Interviewer: How does a helical binder cover a sheet of greasy and aromatic side chains bordered by arginines? The target is an OB domain-containing protein from Archaea, possibly just one domain of it, and the design is a 68-residue minibinder.

Target: MRQSKSTHRAKKTQAYRQKVSELVADSPVHRIELVLLRVYPRRMVYSDQYVGPVAAACGRDETGIVGVVLWNEQIEKVKVGDVLRIESGWCRSRNGELVVSTGKNGTMQILHR

Starting design: WLKRRRRARLERLFDEFFDAFFAFMRADASGGPISWDSLSEEEQEEYPEIFAQAFAYFFFGLPDDDDE

Predicted starting complex, target first:
Amino acid sequence: MRQSKSTHRAKKTQAYRQKVSELVADSPVHRIELVLLRVYPRRMVYSDQYVGPVAAACGRDETGIVGVVLWNEQIEKVKVGDVLRIESGWCRSRNGELVVSTGKNGTMQILHR
Amino acid sequence: WLKRRRRARLERLFDEFFDAFFAFMRADASGGPISWDSLSEEEQEEYPEIFAQAFAYFFFGLPDDDDE
Repeated sequence: MRQSKSTHRAKKTQAYRQKVSELVADSPVHRIELVLLRVYPRRMVYSDQYVGPVAAACGRDETGIVGVVLWNEQIEKVKVGDVLRIESGWCRSRNGELVVSTGKNGTMQILHR
Repeated sequence: WLKRRRRARLERLFDEFFDAFFAFMRADASGGPISWDSLSEEEQEEYPEIFAQAFAYFFFGLPDDDDE
């Protein structure tokens, strides 16, 4: 029954973090925090849409394991065991399996080393 | 005509590699019998290349040649 007239509560979504079990395919990821379990060797990609190193990786939280893609300098910044925060990222899926990355416009930071 | 089949075949190959990647990833992360170190040298050289290409296209889109 509570109605917020002209109230602007924009900060709640910034504090909320999604869990792996809550991810939705082909959707934005506002904020997720993952323990990095493995980082596979990087390779260069040369395409019209992206030029740079790419590494496949995986991470987890309490609800599950998810693929992670690391781009460019992100690869050098991380180590297995780090807790990563991805904000404004993107979730894709194939055959029911999910993968997240920052995409073009998201950010990544290391919370714990 | 064969170009369109080739492009569709490549996309199906990426799908098959994604399935293999996810199955491998889960086994590797869970401490199962399959891990990165258990792959052959050839697999260790080839799989990262395939993963990088496929994930770059997966997130940023395929090349804009629908007529390959």

Designer: It has to bury the nonpolar surface while accommodating those charges. The structures and outcomes here are all model predictions, so experiments could tell a different story. Each trial is compared with the baseline, the best design so far.

Interviewer: What's the predicted binding outcome of W to F at position 36?

Designer: A reduction. This loop residue lies against the target's Y40 and P41 with either ring. Tryptophan's broader face may cover them better.

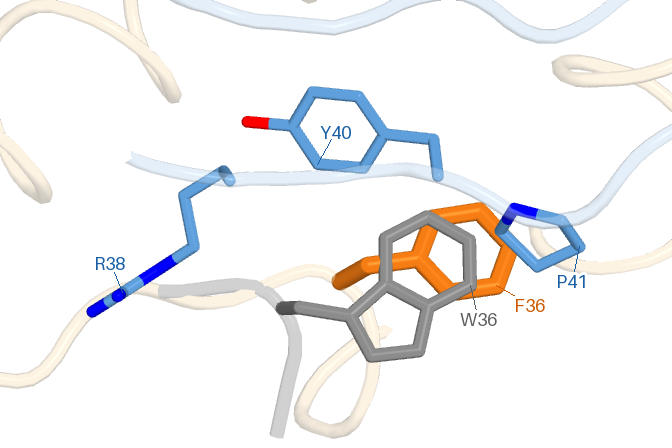
W to F at position 36 beside target R38, Y40 and P41, with the old side chain gray, the new one orange and target residues blue. Each close-up shows one of several predicted models, with close polar atoms joined by dashes; the text counts only contacts that most of the models share.

Interviewer: Would F to L at position 55 be expected to help or hurt?

Designer: Help, and it enters the baseline. From the second helix, leucine reaches the same target residues: A56, V69 and V99. Binder F18, F21 and F51 gain contacts, though M25 loses one, so the smaller side chain may let its neighbours settle closer.

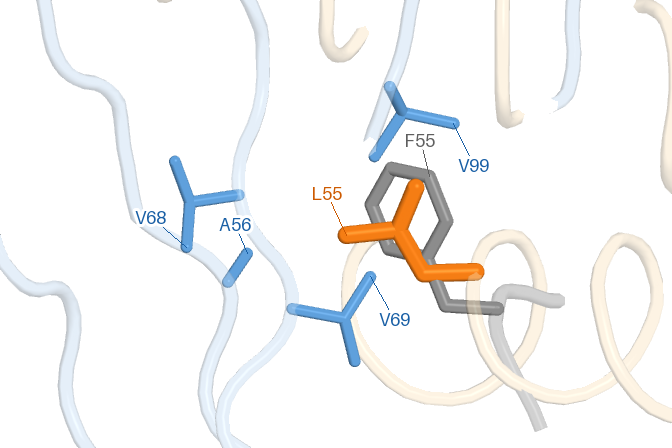
F to L at position 55, with target A56, V69 and V99.

Interviewer: Do D to N at position 28 and E to H at position 49 raise, lower or preserve predicted binding?

Designer: They lower it sharply, and no reliable bound structure emerges. Binder D28, in the first helix, had a salt bridge to target R38 and a hydrogen bond to target Y40. Binder E49, in the second, lay against target R43. Removing two negative charges beside arginines is a plausible cause, but neither edit is isolated.

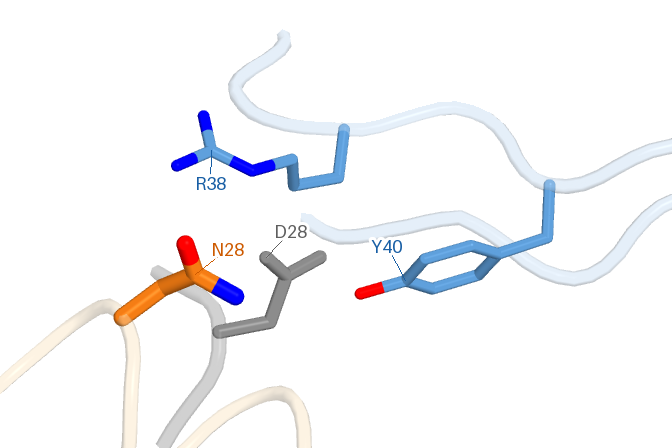
D to N at position 28, overlaid on the earlier pose, with target R38 and Y40.

Interviewer: What's the computed outcome of W to F at position 36 with F to L at position 58?

Designer: A reduction. F36 retains the loop's contacts. In the second helix, L58 keeps the backbone hydrogen bond to target R92 but rests on that residue instead of R94. The loop edit already hurt alone, so leucine's contribution is unclear.

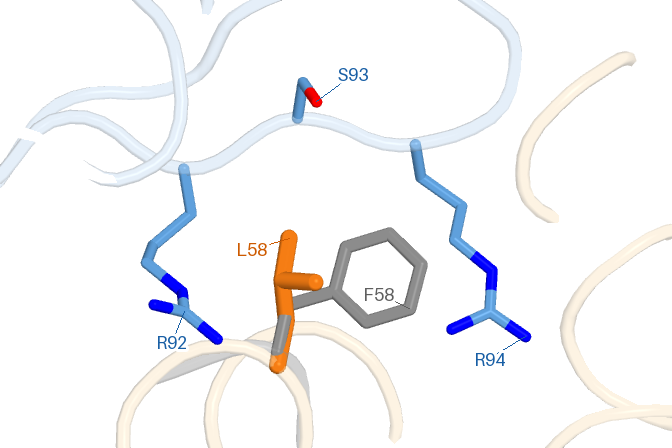
F to L at position 58, with target R92, S93 and R94.

Interviewer: Would D to E at position 28 and A to E at position 29 help or hurt?

Designer: Hurt, by prediction. Binder E28 keeps the salt bridge to target R38 but loses the hydrogen bonds to R38's backbone and Y40. Next door, E29 only grazes target I65. Charge alone may not suffice at 28, though either edit could be responsible.

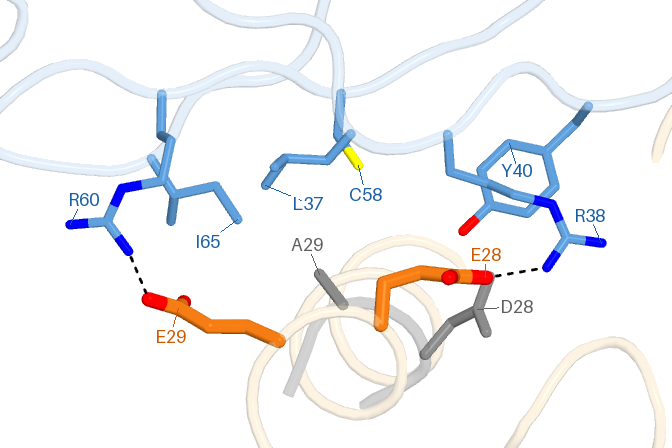
D to E at position 28 and A to E at position 29, with target R38, Y40 and I65.

Interviewer: Do F to L at position 21 and E to D at position 49 raise, lower or preserve binding?

Designer: They lower predicted binding greatly. From the first helix, F21 covered target Y40, A56 and G67, while leucine finds no lasting contact. Binder D49 still meets target R43. Lost ring coverage looks likelier to matter, but the pairing leaves that unproven.

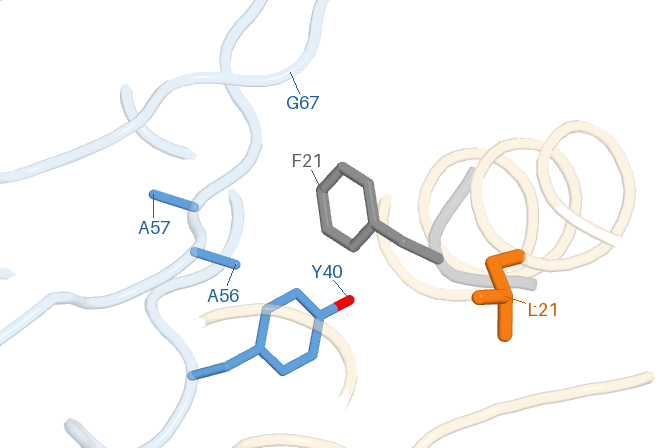
F to L at position 21, with target Y40, A56 and G67.

Interviewer: What's the outcome of E to D at position 49 with D to G at position 64?

Designer: A predicted reduction. Binder D49 stays against target R43, while glycine in the tail loop gives up a faint touch on target D48. Binder F51 also leaves target Y40. These small shifts offer no clear explanation.

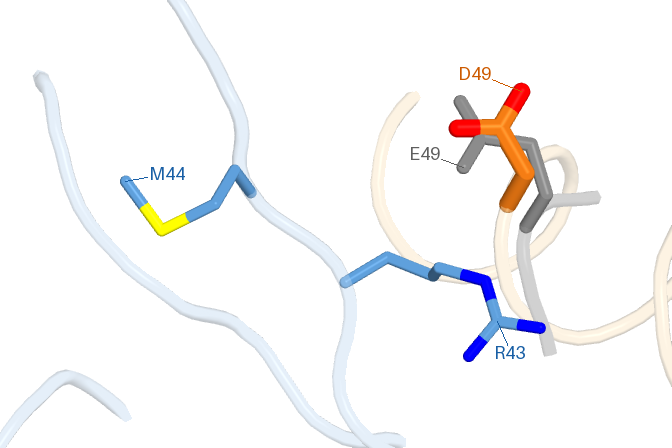
E to D at position 49, with target R43 and M44.

Interviewer: Would A to V at position 56 and F to L at position 58 help or hurt?

Designer: They're predicted to help, and both join the baseline. In the second helix, alanine touched target V45 and W71; valine meets V45, Y50 and V54. Binder L58 trades target R94 and the backbone bond to R92 for packing against R92 and V99. The pair may fit this largely nonpolar surface more closely, but they share the credit.

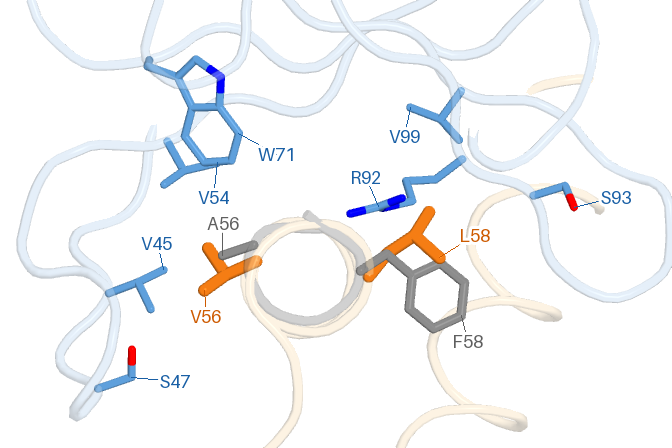
A to V at position 56 and F to L at position 58, with target V45, V54, R92 and V99.

Interviewer: On this baseline, do D to E at position 28 and A to E at position 29 raise, lower or preserve binding?

Designer: They lower it in the prediction. Binder E28 again keeps the salt bridge while losing both hydrogen bonds. Binder E29 now presses on target I65, a greasy partner that probably suits a carboxylate poorly.

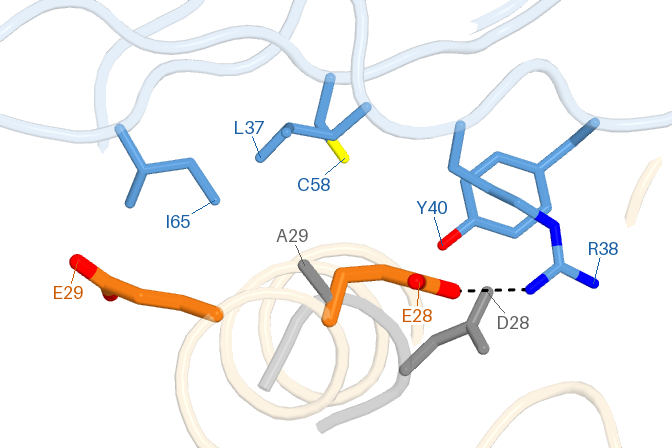
D to E at position 28 and A to E at position 29, with target R38, Y40 and I65.

Interviewer: What's the modelled outcome of W to N at position 1 with W to F at position 36?

Designer: A large reduction. Neither residue at the binder's tip holds a target contact, and F36 still meets target Y40 and P41. Binder L55 loses target V99, and V56 loses target V54. The direction matches the earlier loop trials, but local contacts don't explain the size.

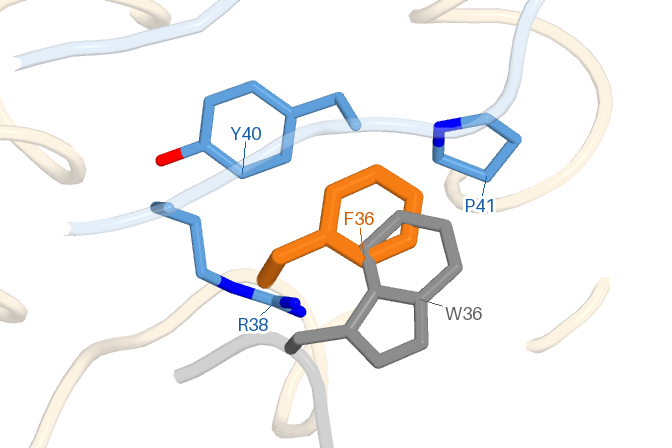
W to F at position 36, with target R38, Y40 and P41.

Interviewer: Would A to E at position 29 and E to D at position 49 help or hurt?

Designer: Hurt badly, the prediction says. Binder D49 gains a salt bridge with target R43, but E29 again abuts target I65, binder F24 leaves target Y40, and D28 loses its backbone bond to target R38. The new ion pair may not offset a disturbed first helix.

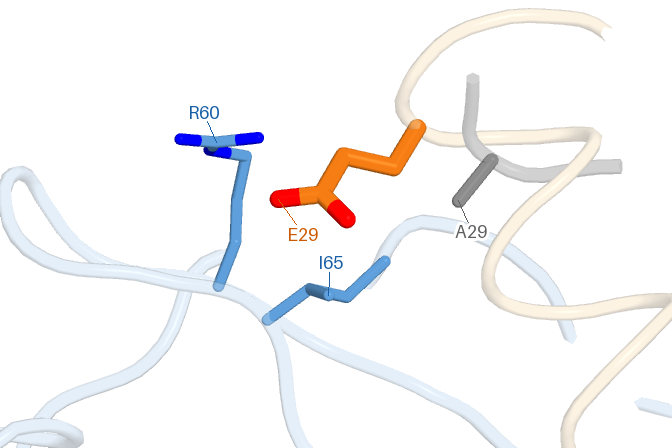
A to E at position 29, with the old binder overlaid on the new pose, beside target R60 and I65.

Interviewer: Does F to W at position 24 raise, lower or preserve predicted binding?

Designer: It lowers it steeply. Both rings reach target Y40 from the first helix, but binder F22, F51 and V56 each lose a contact. Despite small gains elsewhere, the extra bulk seems to unseat both helices.

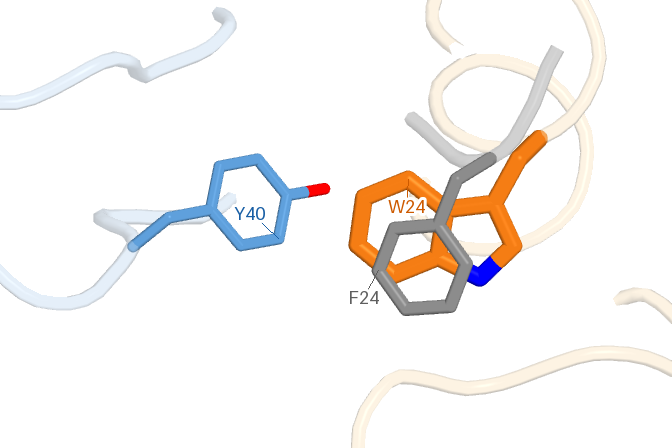
F to W at position 24, with target Y40.

Interviewer: What's the computed outcome of Q to L at position 53?

Designer: No meaningful shift, so the baseline stays. In the second helix, glutamine brushed target V45, and leucine sits against it. The added nonpolar contact apparently counts for little.

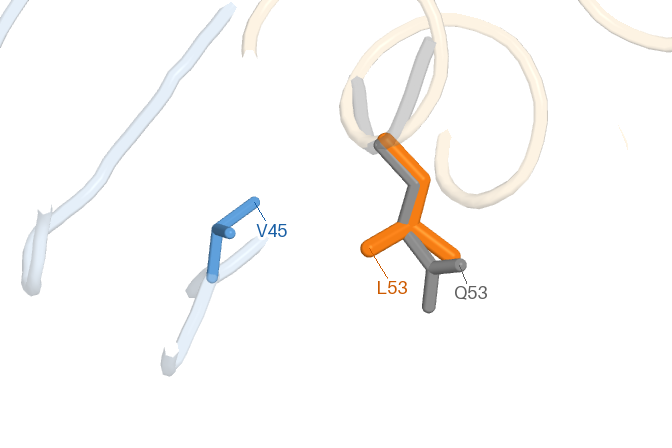
Q to L at position 53, with target V45.

Interviewer: Would P to V at position 48 be expected to help or hurt?

Designer: Hurt considerably. Valine keeps proline's partners, target P41 and R43, and binder E49 gains a salt bridge. However, binder E45 loses its backbone bond to R43, and A52 leaves target V54. Proline's rigidity may shape this early part of the second helix.

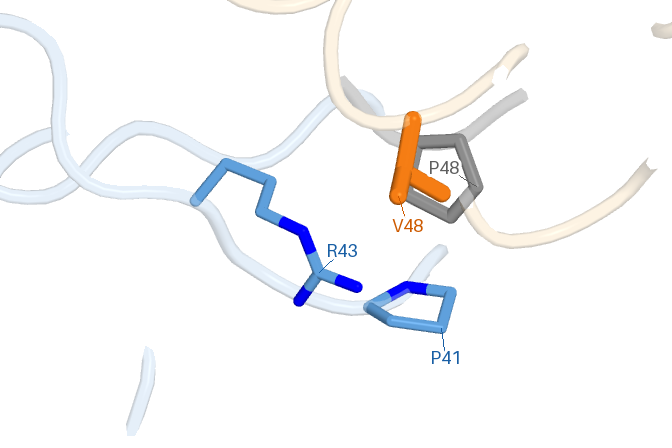
P to V at position 48, with target P41 and R43.

Interviewer: Do F to R at position 18 and E to A at position 49 raise, lower or preserve binding?

Designer: They lower modelled binding sharply. In the first helix, F18 touched target R94 and V99; arginine meets R94 and N95. Binder A49 still touches target R43, now without a charge. Both edits make the binder more positive near arginines, which could explain the drop.

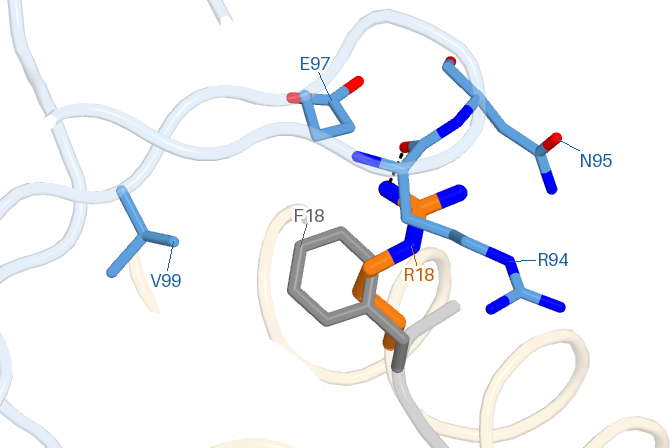
F to R at position 18, with target R94, N95 and V99.

Interviewer: What's the predicted outcome of E to D at position 45 with A to G at position 52?

Designer: A large reduction. Both sit in the second helix. The shorter D45 loses the salt bridge and backbone bond to target R43. Binder A52 rested on target V54, which glycine only skims, and glycine can also loosen a helix. Either edit could matter.

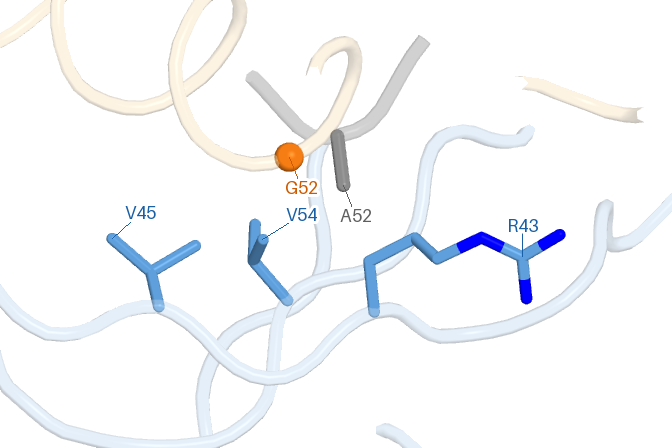
A to G at position 52, with target R43, V45 and V54.

Interviewer: Would F to L at position 18 and D to E at position 64 help or hurt?

Designer: Help, by prediction, and both are kept. Binder L18 stays on target R94 but releases V99, while E64 gives up faint contacts with target D48 and Q49. Binder D19 swaps a hydrogen bond to target N95 for a salt bridge with R94, which binder F22 now touches too. Leucine may make room around that arginine, though its effect isn't isolated.

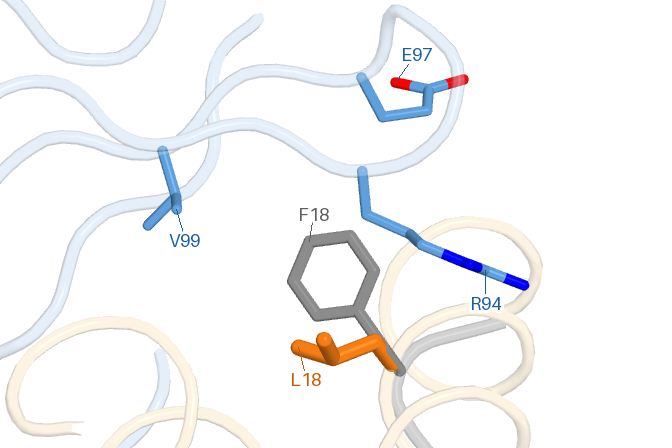
F to L at position 18, with target R94, E97 and V99.

Interviewer: Which design comes out best overall?

Designer: That one, with L18, L55, V56, L58 and E64. It is predicted to bind far better than the start, through a confidently modelled interface.

Final design: WLKRRRRARLERLFDEFLDAFFAFMRADASGGPISWDSLSEEEQEEYPEIFAQALVYLFFGLPEDDDE

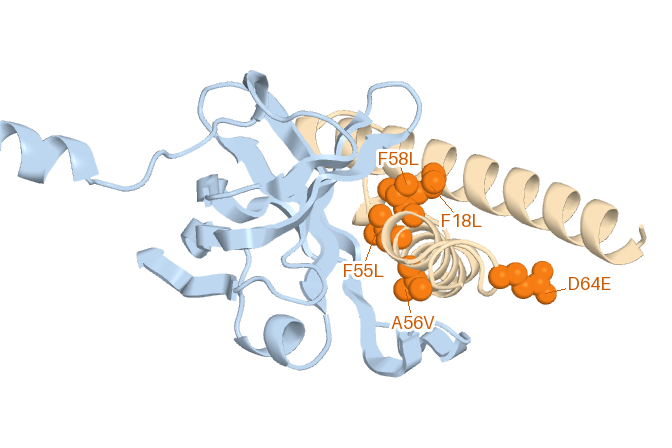
The final complex, with the target pale blue, the binder pale orange and changed side chains as orange spheres.

Interviewer: What does this target want from a binder?

Designer: The predictions favor a close-fitting nonpolar centre. Binder F21, F22 and M25 cover the strands around target A56, V99 and C58, while F59 and F60 meet target W71 and its neighbours, though of these only F21 was varied. Leucine beats phenylalanine at binder position 55, and L18, V56 and L58 do well within paired edits. Around target Y40 and P41, the predictions favor binder F24, W36 and P48.

At the rim, they favor acids that reach the target's arginines: binder D28 for R38, E45 and E49 for R43, and D15 and D19 for R94. They argue against extra bulk at binder position 24, a smaller ring at 36 and valine at 48. Less certainly, since these came in pairs, they argue against removing or resizing the acids at 28, 45 and 49, and against arginine at 18, leucine at 21, glutamate at 29 or glycine at 52.